Client: The target is a 2Fe-2S ferredoxin-type domain-containing protein from Betaproteobacteria: MSETAPQPVFRVTLLPGGETFDCAADQPLMLAGLAAGVALPWSCRNGTCRTCISQLLQGRIEHNIPWPGLSAEEKAQGWVLPCVACPRSDVTLQCV

The starting antibody Fv, numbered sequentially along its heavy (HC) and light (LC) chains, is: VH: EVQLVQSGAEVKKPGESLKISCKGSGYEFTEYRIGWVRQMPGKGLEWMGDIDTLYGGKTYSEKFKVQVTISADKSISTAYLQWSSLKASDTAMYYCARDLRLEEFEYYSVYGYWGQGTLVTVSS VL: DIVMTQTPLSLSVTPGQPASISCRSSQSLLLTDGESILHWYLQKPGQSPQLLIYKASNRASGVPDRFSGSGSGTDFTLKISRVEAEDVGVYYCSQLKQLPPTFGQGTKVEIK

Consultant: Every structure and outcome here is a computed prediction, with no binding measurements behind it.

Client: What does HC R33P do in the first round?

Consultant: HC Arg33 hydrogen-bonds to the backbone of target Leu56 and Gln77 and rests against Gln77. The calculation strongly disfavors proline and finds no reliable pose. Proline cannot donate those bonds and may also distort the loop.

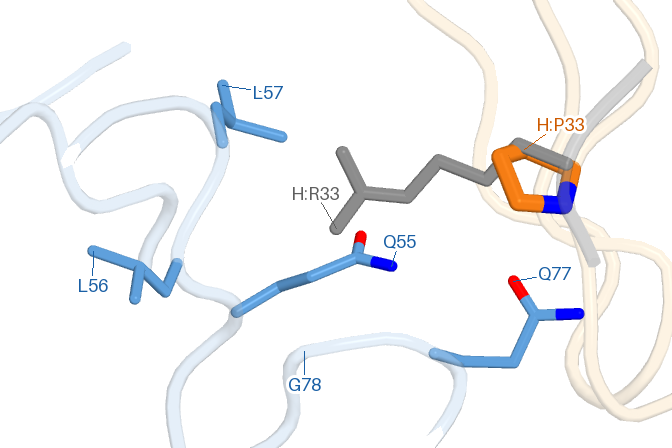
HC R33P near target Leu56 and Gln77, with the old side chain gray, the new one orange and target residues blue. Only one of the repeated predictions is pictured each time, with dashes for its possible hydrogen bonds; some don't hold up in repeat predictions, and the text doesn't count them.

Client: And HC D52L with HC Y108L?

Consultant: HC Asp52 touches target Gln55 and hydrogen-bonds to Trp79; HC Tyr108 lies against target Gln58 and Gly59 and hydrogen-bonds to Ser89. The pair is heavily disfavored, leaving the binder's placement uncertain. Leucine side chains cannot form either bond, so either loss could matter.

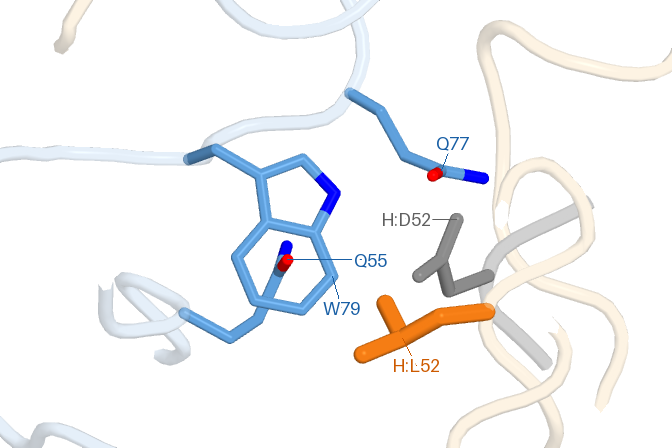
HC D52L beside target Gln55, Gln77 and Trp79.

Client: What about HC K58P, R101P and F105Y together?

Consultant: HC Lys58 grazes target Gln94, and HC Arg101 bonds to target Ala76's backbone. HC Phe105 pairs backbones with target Ile61 and nestles among Ile61, His63, Leu70, Lys75 and Val80. This variant is strongly disfavored, with no dependable pose. The prolines may strain their loops, or the added hydroxyl may suit that largely nonpolar pocket poorly.

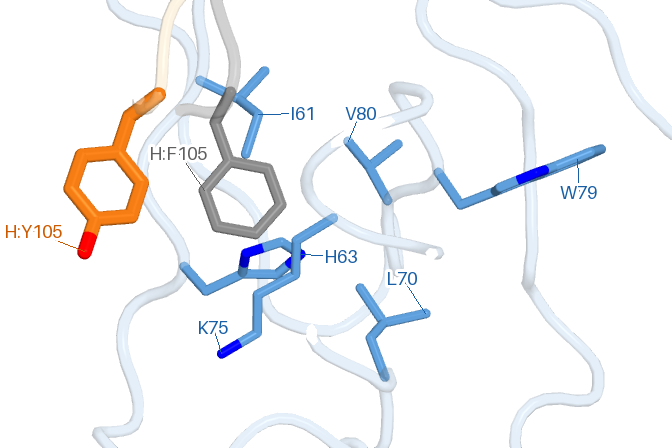
HC F105Y among target Ile61, His63, Leu70, Lys75 and Val80.

Client: How do HC Y32L and F105I fare?

Consultant: HC Tyr32 bonds through its backbone to target Gln77, while HC Phe105 occupies that pocket. The calculation disfavors them by a wide margin and cannot settle the complex. Isoleucine may fill the pocket less well than a flat ring, though neither substitution is isolated.

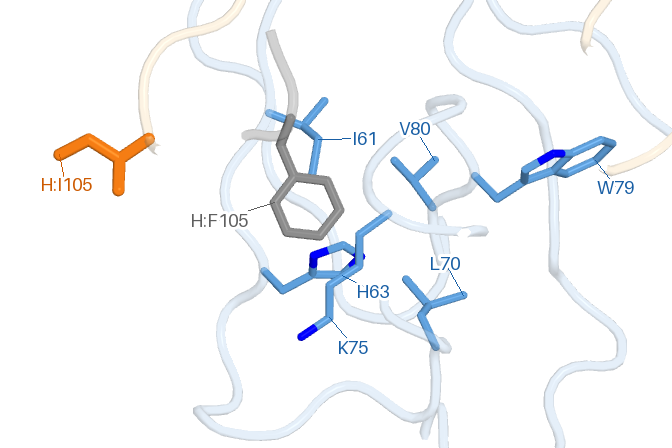
HC F105I with target Ile61, Leu70 and Val80.

Client: Suppose HC R101E and Y107F accompany LC L31I?

Consultant: HC Arg101 contacts target Ala76, HC Tyr107 pairs backbones with target Gly59, and LC Leu31 has no consistent partner. The combination is disfavored. Its geometry is unresolved, but glutamate cannot donate arginine's hydrogen bond, which may contribute.

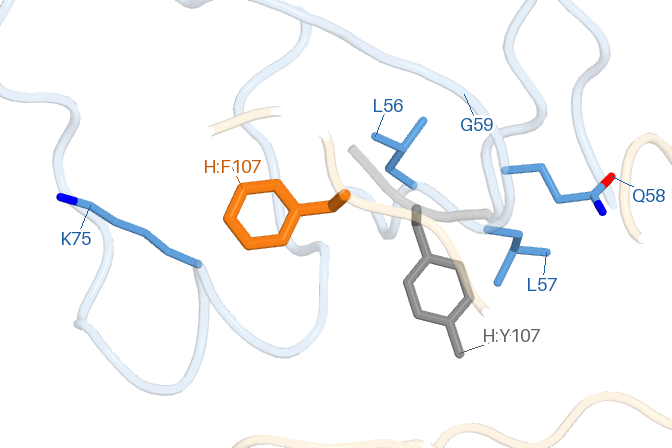
HC Y107F near target Leu56, Leu57, Gln58 and Gly59.

Client: And HC E106Q and Y107L with LC L99N?

Consultant: HC Glu106 forms a salt bridge with target Arg60, beside HC Tyr107's backbone bond. LC Leu99 brushes target Leu15, Leu57 and Thr92. This set is strongly disfavored and yields no trustworthy pose. Neutralizing the glutamate is one plausible cause among the three.

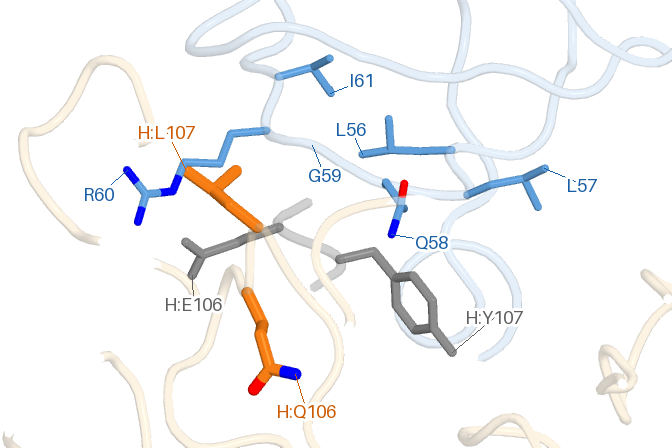
HC Y107L and E106Q along target Leu56 through Ile61.

Client: What happens with HC Y107V and LC L96S?

Consultant: Both old residues bond through their backbones, HC Tyr107 to target Gly59 and LC Leu96 to target Gln58. The calculation strongly favors the pair, which replaces the start as the current lead. Both bonds persist, and HC Val107 now fits against target Leu56, Leu57 and Gln58. Compact, beta-branched valine may suit an extended backbone here, though serine could share the credit.

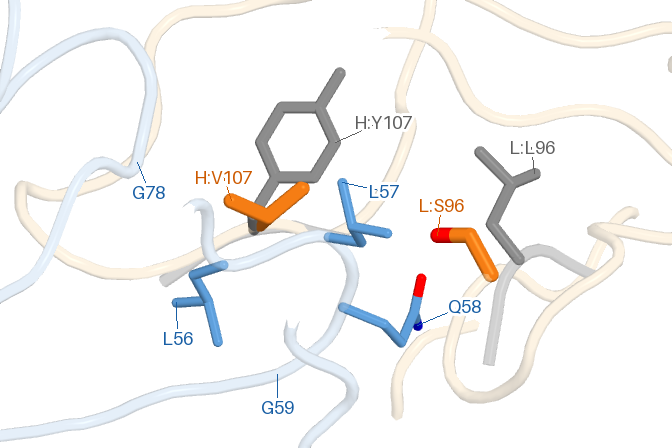
HC Y107V and LC L96S beside target Leu56 through Gly59.

Client: Building on that, what does HC T53L do?

Consultant: HC Thr53 hydrogen-bonds to target Gln77. Leucine is disfavored. It makes no lasting contact, and HC Thr30 also loses its bonds to target Glu73 and Gln77, suggesting that the small hydroxyl side chain supports a wider polar network.

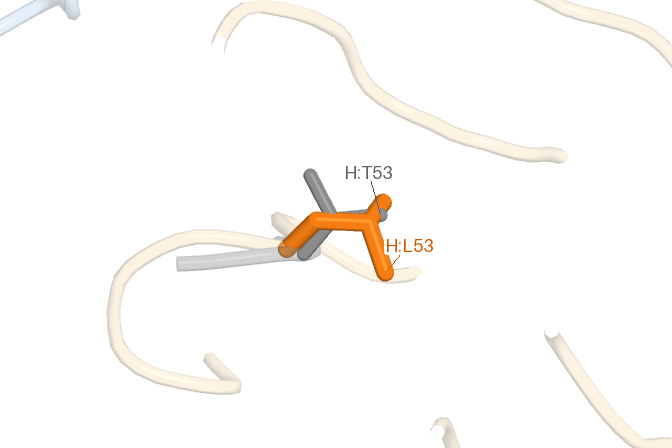
HC T53L, with no target residue near enough to draw.

Client: How about LC D33K?

Consultant: LC Asp33 makes a salt bridge with target Arg60. Reversing the charge is heavily disfavored, and no clear pose emerges. Lysine probably turns attraction to that arginine into repulsion.

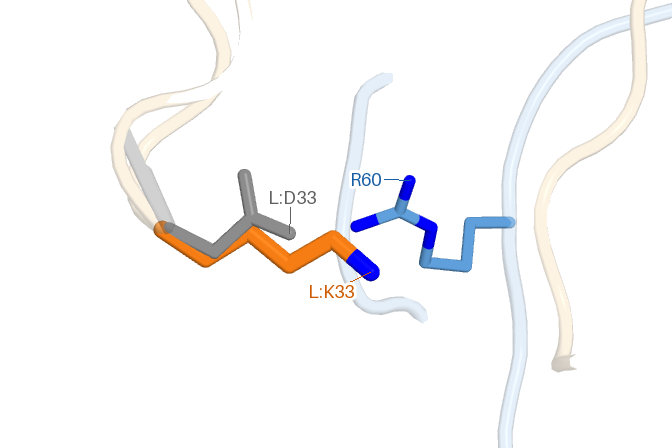
LC D33K next to target Arg60.

Client: And HC R101P with F105Y, leaving HC Lys58 alone?

Consultant: In the current lead, HC Arg101 leans on target Ala76 and HC Phe105 fills its pocket. The calculation strongly disfavors this pair and cannot place it reliably. These substitutions are therefore damaging without HC K58P, though their individual effects remain unknown.

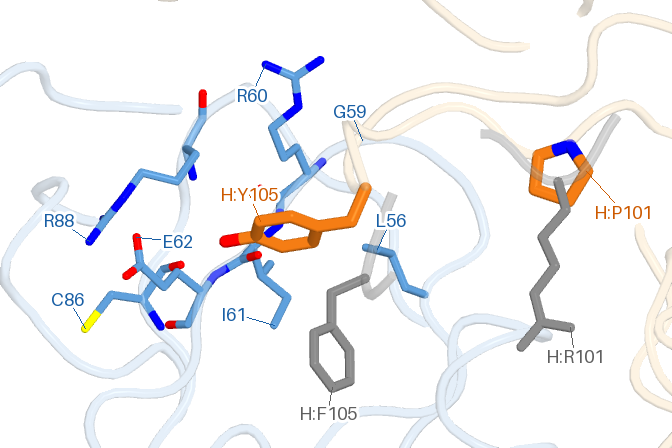
HC F105Y and R101P, shown with target Gly59, Arg60 and Ile61.

Client: What does LC L31F change?

Consultant: LC Leu31 only skims target Arg60 and Ser89. Phenylalanine is neither favored nor disfavored, so the current lead stands. The ring reaches target Gly59, Ser89 and Asp90, but other contacts shift, including loss of HC Tyr108's bond to target Ser89. Gains and losses may cancel.

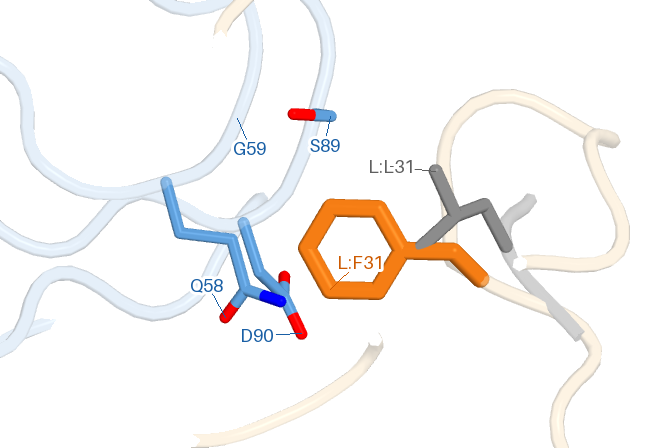
LC L31F near target Gly59, Ser89 and Asp90.

Client: And a round with LC D33Q?

Consultant: This removes LC Asp33's salt bridge to target Arg60. The calculation favors it, and it joins the current lead. Glutamine hydrogen-bonds to target Arg60 and the backbone of Arg88, while LC Leu99 gains contact with target Thr92. The position apparently needs a hydrogen-bond acceptor, which aspartate and glutamine offer and lysine's side chain lacks.

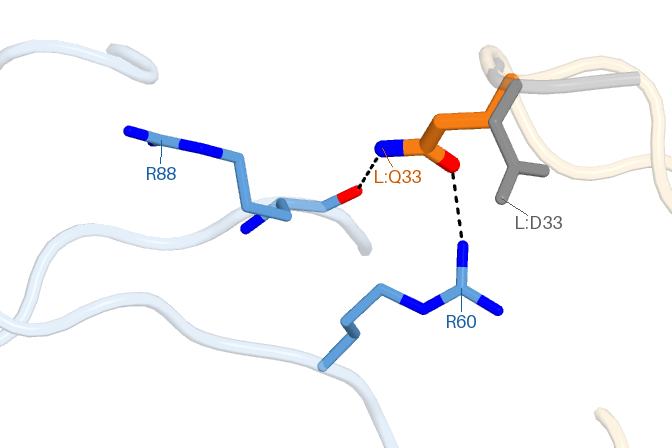
LC D33Q with target Arg60 and Arg88.

Client: How does HC T59N fare?

Consultant: HC Thr59 has just a glancing contact with target Leu57. Asparagine is strongly disfavored, with no credible pose. So slight a contact does not explain the result.

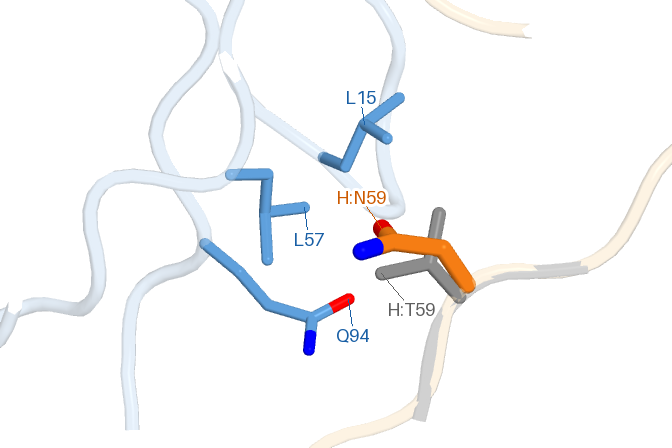
HC T59N near target Leu15, Leu57 and Gln94.

Client: What about HC E28K and G57V with LC Q33D?

Consultant: HC Glu28 sits near the similarly charged target Glu73, HC Gly57 scarcely reaches target Gln55 and Gln94, and LC Gln33 bonds to target Arg60 and Arg88. The trio is favored and becomes the current lead. HC Lys28 rests against target Glu73, HC Val57 covers target Trp79 and Gln94, and LC Asp33 restores the salt bridge. Relieved repulsion and added packing are plausible reasons, but no substitution earns individual credit.

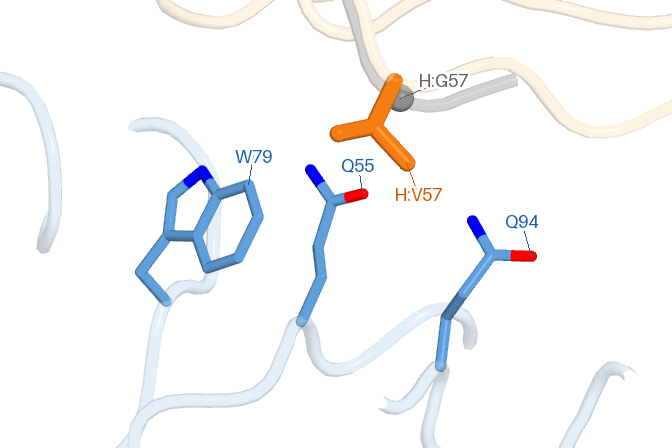
HC G57V beside target Gln55, Trp79 and Gln94.

Client: And HC Y32S and Y108S with LC D33Q?

Consultant: HC Tyr32 now grazes target Gln77, HC Tyr108 contacts target Gly59 and Ser89, and LC Asp33 pairs with target Arg60. The calculation heavily disfavors this set, leaving its pose unresolved. Since LC D33Q alone is favored in an earlier background, losing one or both aromatic rings seems the likelier cause.

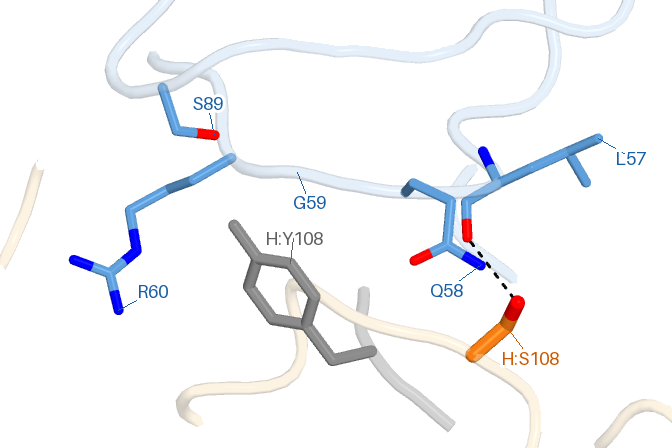
HC Y108S near target Gln58, Gly59 and Ser89.

Client: What does HC E31L do?

Consultant: HC Glu31 lies against target Glu73 and Ala76. The calculation is essentially indifferent, so glutamate stays. Leucine touches the same helix residues, suggesting that charge matters little here.

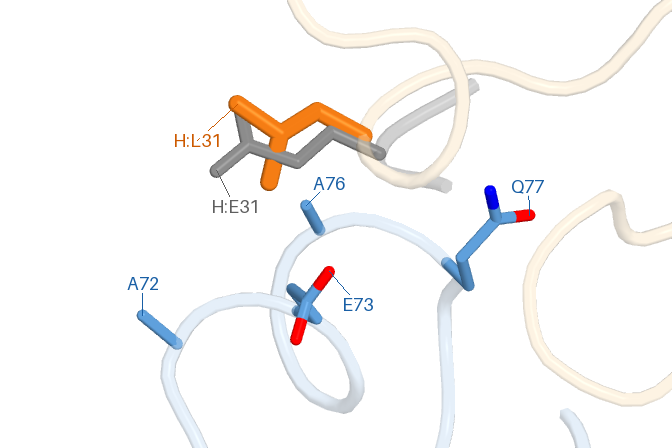
HC E31L beside target Glu73 and Ala76.

Client: And HC Y55K?

Consultant: HC Tyr55 hydrogen-bonds to target Glu74 and presses against it and Trp79. Lysine comes out about level and is not carried forward. It keeps both packing contacts and forms a salt bridge with target Glu74, but approaches target Arg50, whose positive charge may offset the gain.

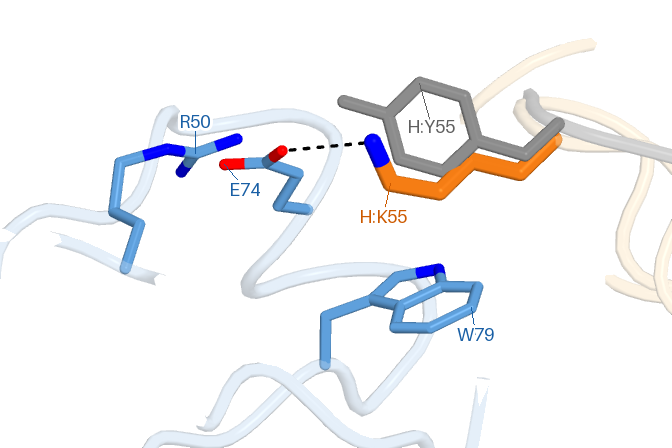
HC Y55K among target Arg50, Glu74 and Trp79.

Client: Which design ranks highest overall?

Consultant: The current lead, strongly favored over the start, carries HC E28K, G57V and Y107V plus LC L96S: VH: EVQLVQSGAEVKKPGESLKISCKGSGYKFTEYRIGWVRQMPGKGLEWMGDIDTLYGVKTYSEKFKVQVTISADKSISTAYLQWSSLKASDTAMYYCARDLRLEEFEVYSVYGYWGQGTLVTVSS VL: DIVMTQTPLSLSVTPGQPASISCRSSQSLLLTDGESILHWYLQKPGQSPQLLIYKASNRASGVPDRFSGSGSGTDFTLKISRVEAEDVGVYYCSQSKQLPPTFGQGTKVEIK

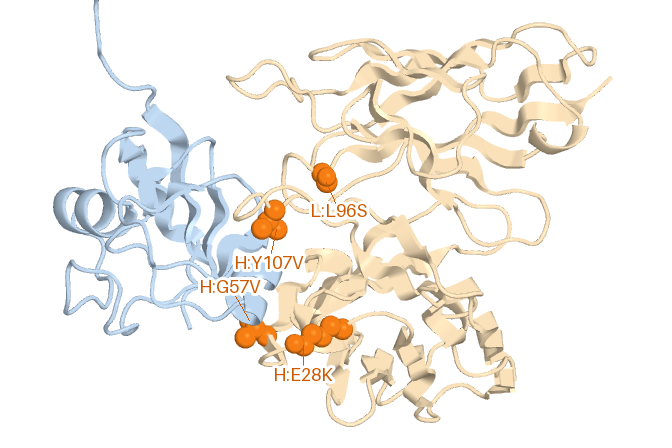
The whole final complex, with the target pale blue, the binder pale orange and side chains differing from the start as orange spheres.

Client: What does this target want from a binder?

Consultant: The predictions favor an HC loop that pairs backbones with target Gly59 and Ile61, with HC Phe105 in the neighboring pocket, compact HC Val107 alongside, and HC Tyr108 reaching target Ser89. The evidence for those side chains comes from combined substitutions.

They also favor acidic or hydrogen-bond-accepting partners for target Arg60, supplied by HC Glu106 and aspartate or glutamine at LC 33. Along the target helix, small polar HC Thr30 and Thr53 hold Gln77, while HC Asp52, Tyr55 and Val57 surround target Trp79. LC 31, HC 31 and HC 55 allow some variation. The calculation disfavors lysine at LC 33, proline at HC 33, leucine at HC 53 and asparagine at HC 59, along with every tried combination that replaces HC Phe105 or Tyr108.